Student: The target is an archaeal Roadblock/LAMTOR2 domain-containing protein, and the binder is a 69-residue miniprotein.

Target sequence: MSVSSRLADDLFALDDRVRYVAVLDRNHKLVESRMRSSVMSLTPGEYDRKFMGSVPPLVLDTVSQLEAQCGPVSHISIQYQRVDLVFFPYNNQILALSLEPGPLEPILRKLKDKFGLKIHL

Starting binder: SDDIDFVFILLAIIADAAADGPLFFEQSGRELFEKFKSKFKELKEQGFSLEEIQEKLSEILREMAKQSQ

In silico complex, binder last:
């Protein structure tokens, strides 16, 4: 079992609200893209893979321009009415998950405990 | 600084486009970042205001997203 596959397993085990997991490697290539077996995608076909290969790395590369001034980025979240997204850098990788919508604080606390995500509260 | 302006503009146009529906691209995120940073610098050198740059980059972002549909 690869390191990226174990990371995906850990993300799924984090909370029952986790719908989908993605891992991008140090070159920002998508190496894991997994939907929970009991969950149907809200979007057509290849959307999840195309999104995860483009938007999280674009956003993280962009905000990292301010790292010297602001320090490293903790995480980014996007909340839709029907799904929540969270992604963050971890060991030069990008870890991403989608969640059933709801309060993010409990999820962020679990990510802090498991992956060392630095959050305020 | 130009880095701060670029970050603000790019996040704003991504957020605005994402509010209209699912957002994804055929291009990799790294390719997109380099393209937009290069275009930002070009438009700054041409003397456009930050508001004009935001509008022009927004149009490019949305067209690229449309082509990825």

Where does the binder sit?

Tutor: On a mostly helical stretch of the target from Tyr47 to Leu66, plus a loop carrying His28. The site mixes hydrophobic side chains with polar ones such as Lys50, Asp61 and Gln65. The binder covers it with its first two helices and the loop between them. Every structure and binding outcome here comes from computational prediction, not measurement.

Student: With the starting binder as the parent sequence, what do p.Leu10Pro and p.Phe24Met do?

Tutor: Predicted affinity falls sharply, and the mutant has no reliable placement. In the parent, Leu10 in helix 1 rests on target Thr62, and loop residue Phe24 on target Tyr47, Lys50 and Phe51. Proline probably disrupts the helix, though methionine may contribute to the loss.

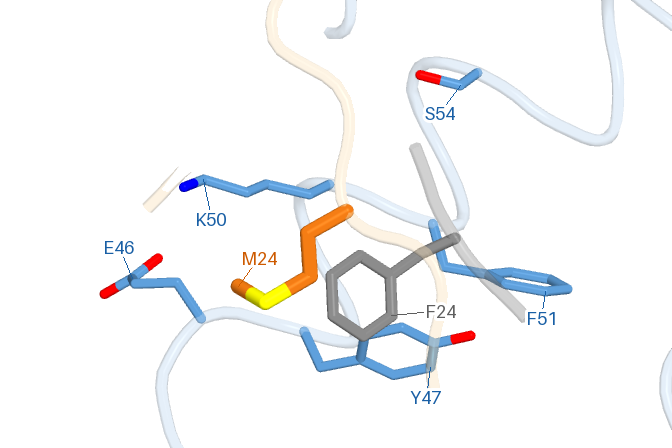
Binder p.Phe24Met near target Tyr47, Lys50 and Phe51, with the old side chain gray, the new one orange and target residues blue. Here and below, any dashes link polar atoms that lie close in one sampled model; the description keeps to bonds found in a majority of the models.

Student: What about p.Glu26Val with p.Phe33Tyr?

Tutor: Predicted affinity is far lower, with no convincing complex. Valine cannot keep the salt bridge from loop residue Glu26 to target Lys50. Tyrosine adds a hydroxyl where Phe33, in helix 2, lies against target Asp61, Thr62 and Gln65. Either could be responsible.

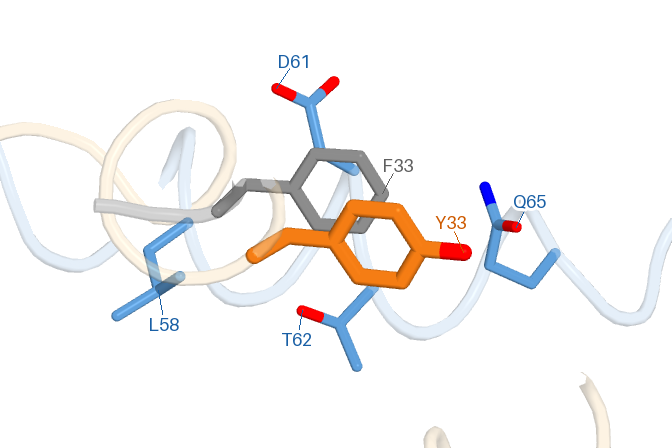
Binder p.Phe33Tyr, overlaid on the parent's pose, near target Asp61, Thr62 and Gln65.

Student: And p.Ile14Met with p.Phe25Trp?

Tutor: Predicted affinity falls steeply. Ile14 in helix 1 meets target Leu58 and Val59, while Phe25 in the loop covers target Ser54 and Val55. The new shapes may fit poorly, but the mutant's position is too uncertain to tell.

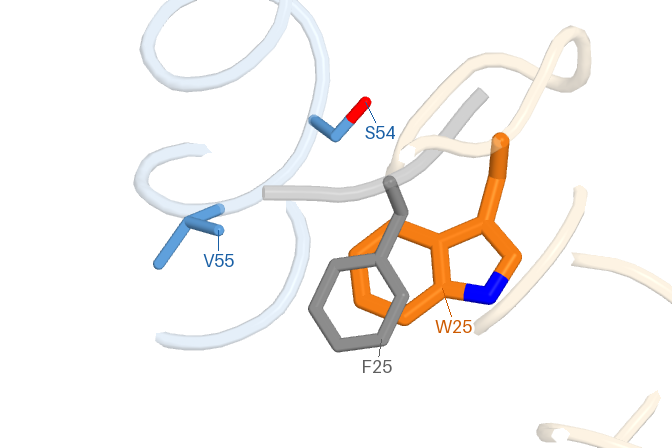
Binder p.Phe25Trp beside target Ser54 and Val55.

Student: How do p.Asp3Asn and p.Glu26Asp fare?

Tutor: Predicted affinity rises, and this mutant becomes the parent sequence. The shorter Asp26 keeps the salt bridge to target Lys50 while giving up glutamate's packing against it. Position 3, early in helix 1, loses a negative charge but only grazes target Gln65 and Leu66 either way. These contacts do not explain the gain.

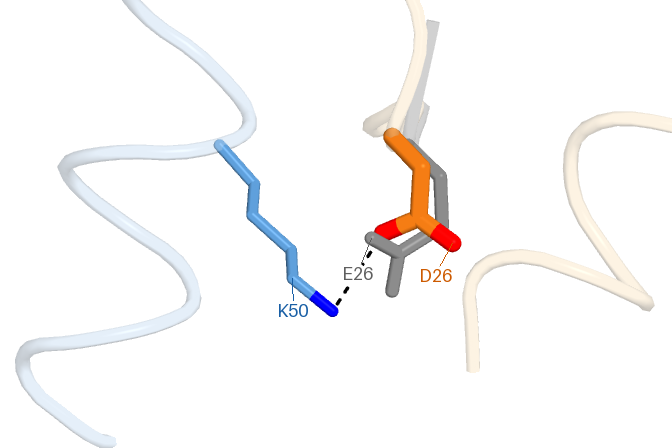
Binder p.Glu26Asp beside target Lys50.

Student: What happens with p.Leu11His and p.Ser68Asn?

Tutor: Predicted affinity is much lower, and no clear binding mode emerges. Leu11 in helix 1 contacts target Val63, a nonpolar partner that probably suits histidine less. Ser68 in helix 3 hydrogen-bonds to target Lys50 through the backbone, which asparagine could in principle also do.

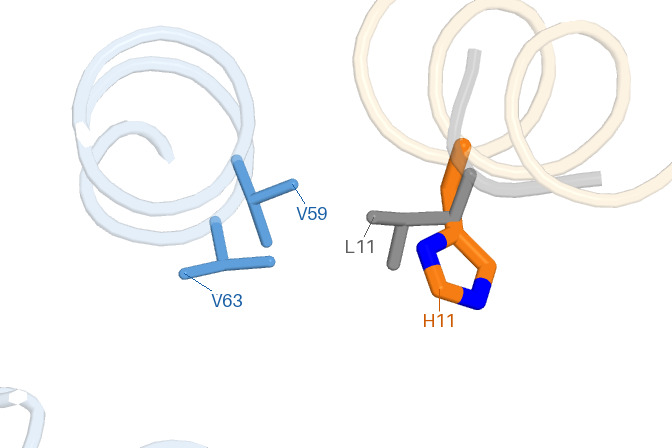
Binder p.Leu11His near target Val59 and Val63.

Student: And p.Asn3Asp with p.Arg30Glu?

Tutor: Predicted affinity falls a long way. Arg30 in helix 2 packs against and hydrogen-bonds to target His28, and forms a salt bridge with target Asp61. Glu30 merely brushes target Asn27 and Asp61, while position 3 stays peripheral. Placing an acid near an acid is the likelier cause, though it is not tested alone.

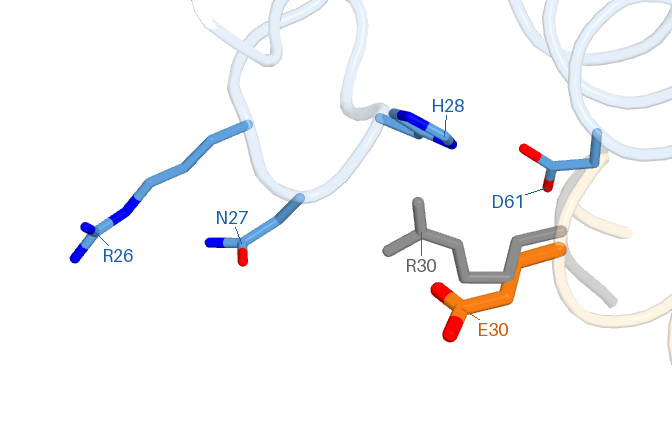
Binder p.Arg30Glu near target Arg26, Asn27, His28 and Asp61.

Student: What of p.Leu11Tyr with p.Phe24Leu?

Tutor: The mutant has far lower predicted affinity and cannot be placed reliably. Tyrosine may be too bulky or polar where Leu11 meets target Val63, and leucine replaces the ring lying on target Tyr47, Lys50 and Phe51.

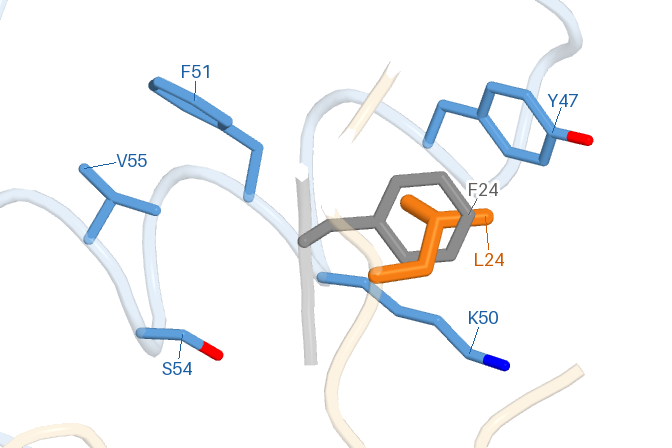
Binder p.Phe24Leu near target Tyr47, Lys50 and Phe51.

Student: What do p.Leu23Met and p.Phe33Ser give?

Tutor: A large fall in predicted affinity, leaving the complex uncertain. Loop residue Leu23 only skims target Phe51 and Val55 in this parent. That makes serine the stronger suspect, since it has little surface to replace Phe33 against target Asp61, Thr62 and Gln65.

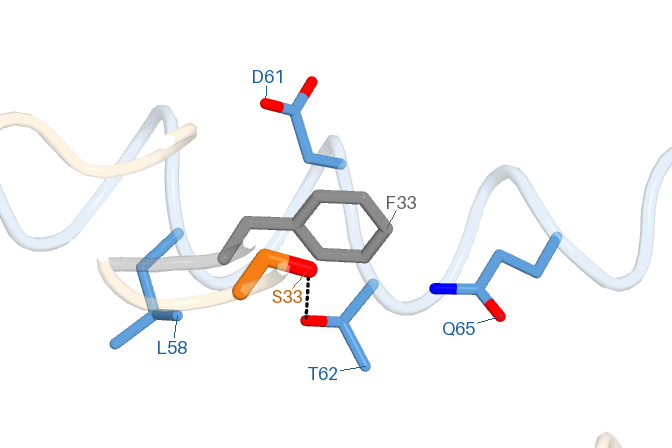
Binder p.Phe33Ser near target Leu58, Asp61, Thr62 and Gln65.

Student: Suppose p.Phe24Leu comes with p.Leu32Phe?

Tutor: Predicted affinity is again much lower, without a dependable pose. Leu32 in helix 2 sits against target Leu58, where a ring might crowd. Leu24 might also fit target Tyr47, Lys50 and Phe51 poorly, but both mutants carrying it have a second mutation.

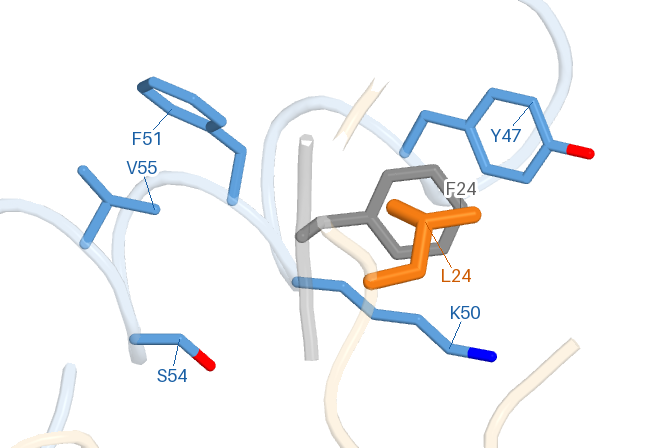
Binder p.Phe24Leu with target Tyr47, Lys50, Phe51, Ser54 and Val55.

Student: And p.Phe24His with p.Lys37Met?

Tutor: Predicted affinity is lower, though less drastically. His24 keeps phenylalanine's contacts with target Tyr47, Lys50 and Phe51, but is more polar. In helix 2, Met37 touches target Gln65 without the hydrogen bond that lysine makes. Either difference could account for the loss.

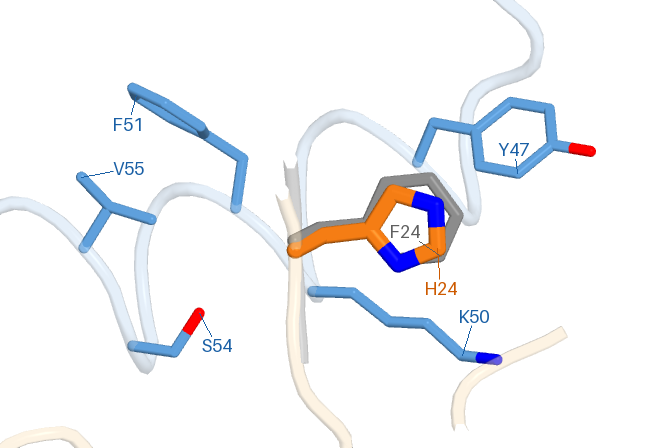
Binder p.Phe24His near target Tyr47, Lys50 and Phe51.

Student: How about p.Leu23Phe with p.Arg30Tyr?

Tutor: Predicted affinity falls heavily, and the binder's placement becomes unclear. Leu23 hardly reaches target Phe51 and Val55, whereas Arg30 engages target His28 and Asp61. Tyrosine cannot form the salt bridge, which plausibly matters more.

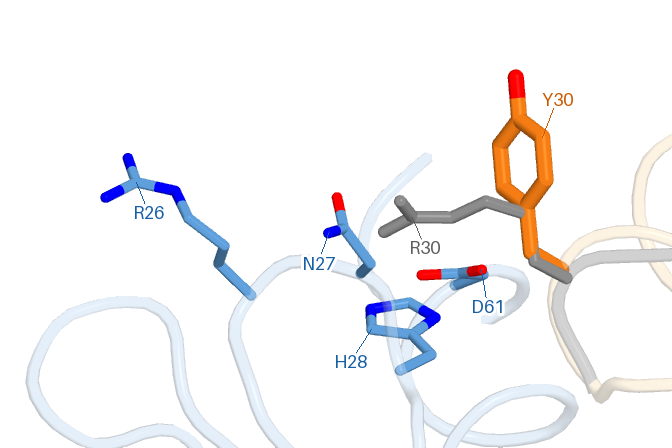
Binder p.Arg30Tyr near target His28 and Asp61.

Student: What follows from p.Phe24Val and p.Ser28Gly?

Tutor: Predicted affinity is higher, so both enter the parent sequence. Val24 still packs against target Tyr47, Lys50 and Phe51, so those contacts need no aromatic ring. Gly28, like serine, makes only glancing contact with target Gly53 and Ser54. Glycine may let the loop turn more easily, but neither mutation can be credited alone.

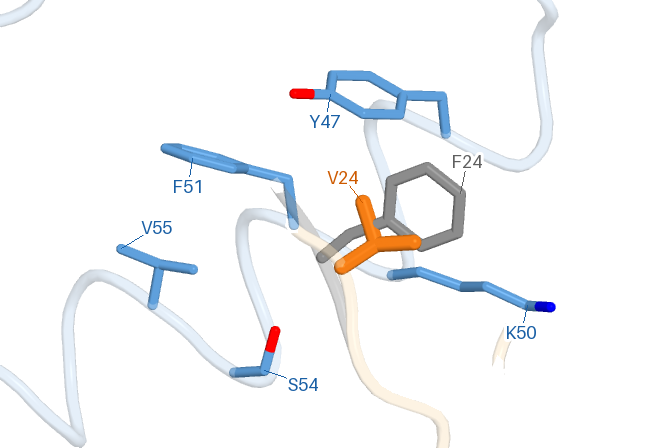
Binder p.Phe24Val near target Tyr47, Lys50 and Phe51.

Student: And p.Phe25Leu with p.Phe33Trp?

Tutor: Predicted affinity is far lower, with no trustworthy complex. The binder loses the ring on target Ser54 and Val55 and enlarges the one on target Asp61, Thr62 and Gln65. One or both spots may prefer phenylalanine's shape.

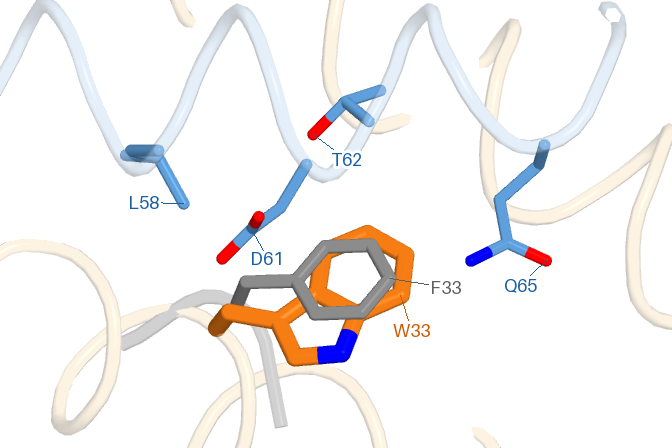
Binder p.Phe33Trp near target Asp61, Thr62 and Gln65.

Student: What about p.Ile4Ser with p.Gly29Gln?

Tutor: Predicted affinity falls sharply, and the pose is unresolved. Serine shrinks the nonpolar surface that Ile4, in helix 1, offers target Leu66. Gly29 in helix 2 forms a backbone-to-backbone hydrogen bond with target Gly53, an approach that may leave no room for glutamine.

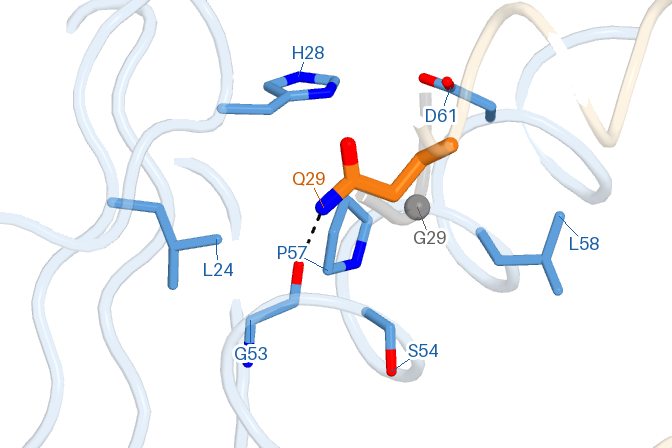
Binder p.Gly29Gln near target Gly53, Ser54, Pro57 and Leu58.

Student: How do p.Gly28Leu and p.Phe33Val compare with the parent?

Tutor: Predicted affinity is much lower, with no settled arrangement. Leucine could restrict the loop where Gly28 passes target Gly53 and Ser54. Valine, shorter and less suited to helices, probably cannot match Phe33 against target Asp61, Thr62 and Gln65.

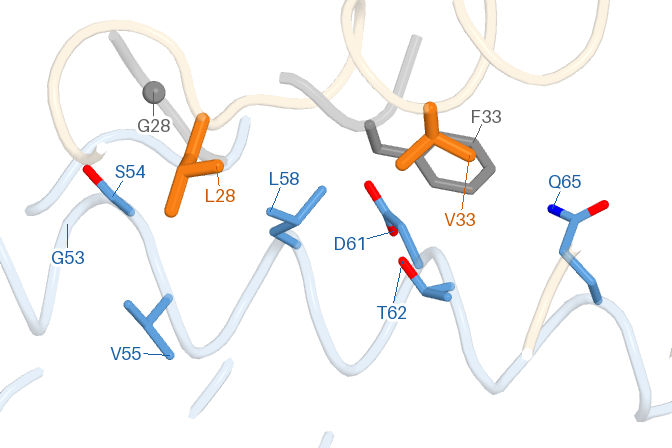
Binder p.Phe33Val and p.Gly28Leu near target Gly53, Ser54, Asp61, Thr62 and Gln65.

Student: And p.Leu10Met with p.Lys37Gln?

Tutor: Predicted affinity rises, making this the parent sequence. Met10 retains leucine's packing on target Thr62, and Gln37 keeps the hydrogen bond to target Gln65 without lysine's charge. Binder Val7 also gains a contact with target Val63 relative to the parent. Helix 1 may seat a little better, through either mutation or both.

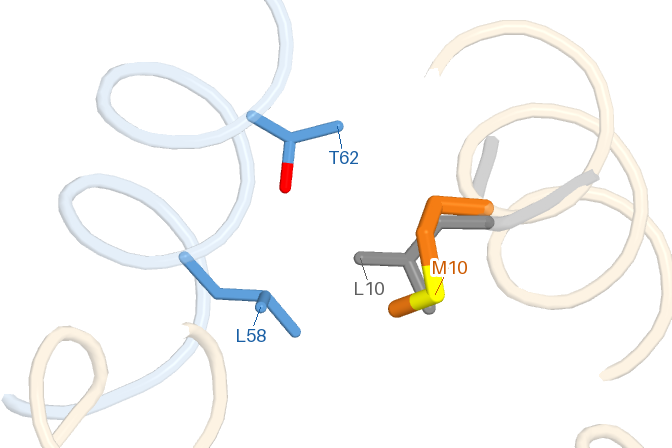
Binder p.Leu10Met near target Leu58 and Thr62.

Student: What do p.Phe25Tyr and p.Leu32Phe do?

Tutor: Predicted affinity falls steeply, and no credible pose remains. Phe25 lies on target Ser54 and Val55, with a backbone hydrogen bond to that serine, and Leu32 meets target Leu58. Both replacements add bulk, which these spots may not accommodate.

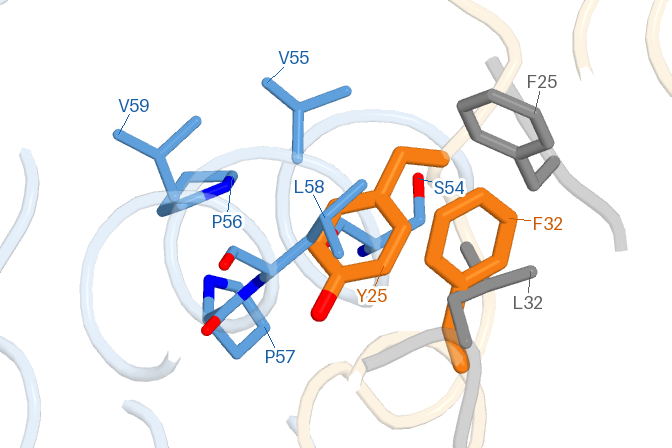
Binder p.Phe25Tyr and p.Leu32Phe, overlaid on the parent's pose, near target Ser54, Val55 and Leu58.

Student: And p.Ile14Asn with p.Arg30Val?

Tutor: Predicted affinity is far lower, and the binding mode is uncertain. Asparagine puts a polar amide where Ile14 meets target Leu58, while valine cannot reproduce arginine's polar bonds to target His28 and Asp61. Both are plausible mismatches.

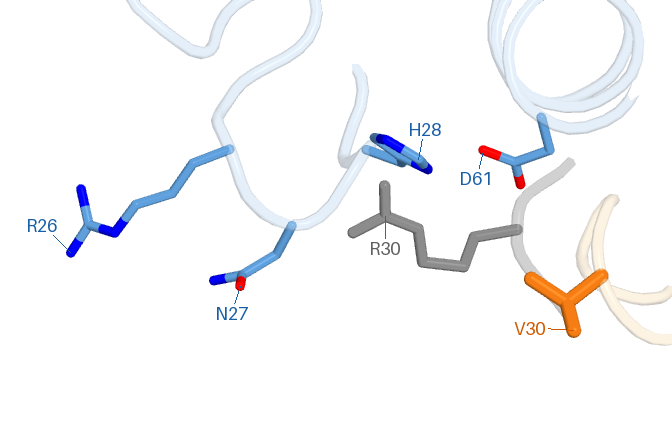
Binder p.Arg30Val near target His28 and Asp61.

Student: Which design is best overall?

Tutor: The one carrying p.Asp3Asn, p.Leu10Met, p.Phe24Val, p.Glu26Asp, p.Ser28Gly and p.Lys37Gln. Its predicted affinity is far higher than the starting binder's, and its interface is modelled with confidence.

Final binder: SDNIDFVFIMLAIIADAAADGPLVFDQGGRELFEKFQSKFKELKEQGFSLEEIQEKLSEILREMAKQSQ

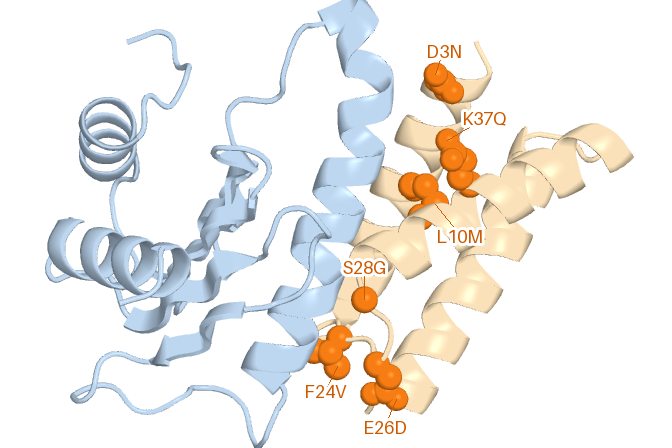
The final complex, with the target pale blue, the binder pale orange and side chains that differ from the start as orange spheres.

Student: So what does this target want from a binder?

Tutor: The predictions favor a hydrophobic face on helix 1, with Ile4, Val7, Met10, Leu11 and Ile14 along target Leu58, Thr62, Val63 and Leu66. Binder Leu32 and Phe33 extend that face in helix 2. In the loop, they favor nonpolar Pro22 and Val24 by target Tyr47, Phe25 on target Ser54 and Val55, and a small residue at position 28.

Around this packing, they favor matched polar partners: an acid at 26 for target Lys50, arginine at 30 for target His28 and Asp61, and a hydrogen-bonding side chain at 37 for target Gln65. Binder Gly29 pairs its backbone with target Gly53.

They disfavor mutants with proline in helix 1, polar residues at binder positions 4, 11 or 14, added bulk at 28, 29 or 32, or replacements for Phe25, Arg30 or Phe33. Because the mutations come in pairs, each single-position preference remains an inference.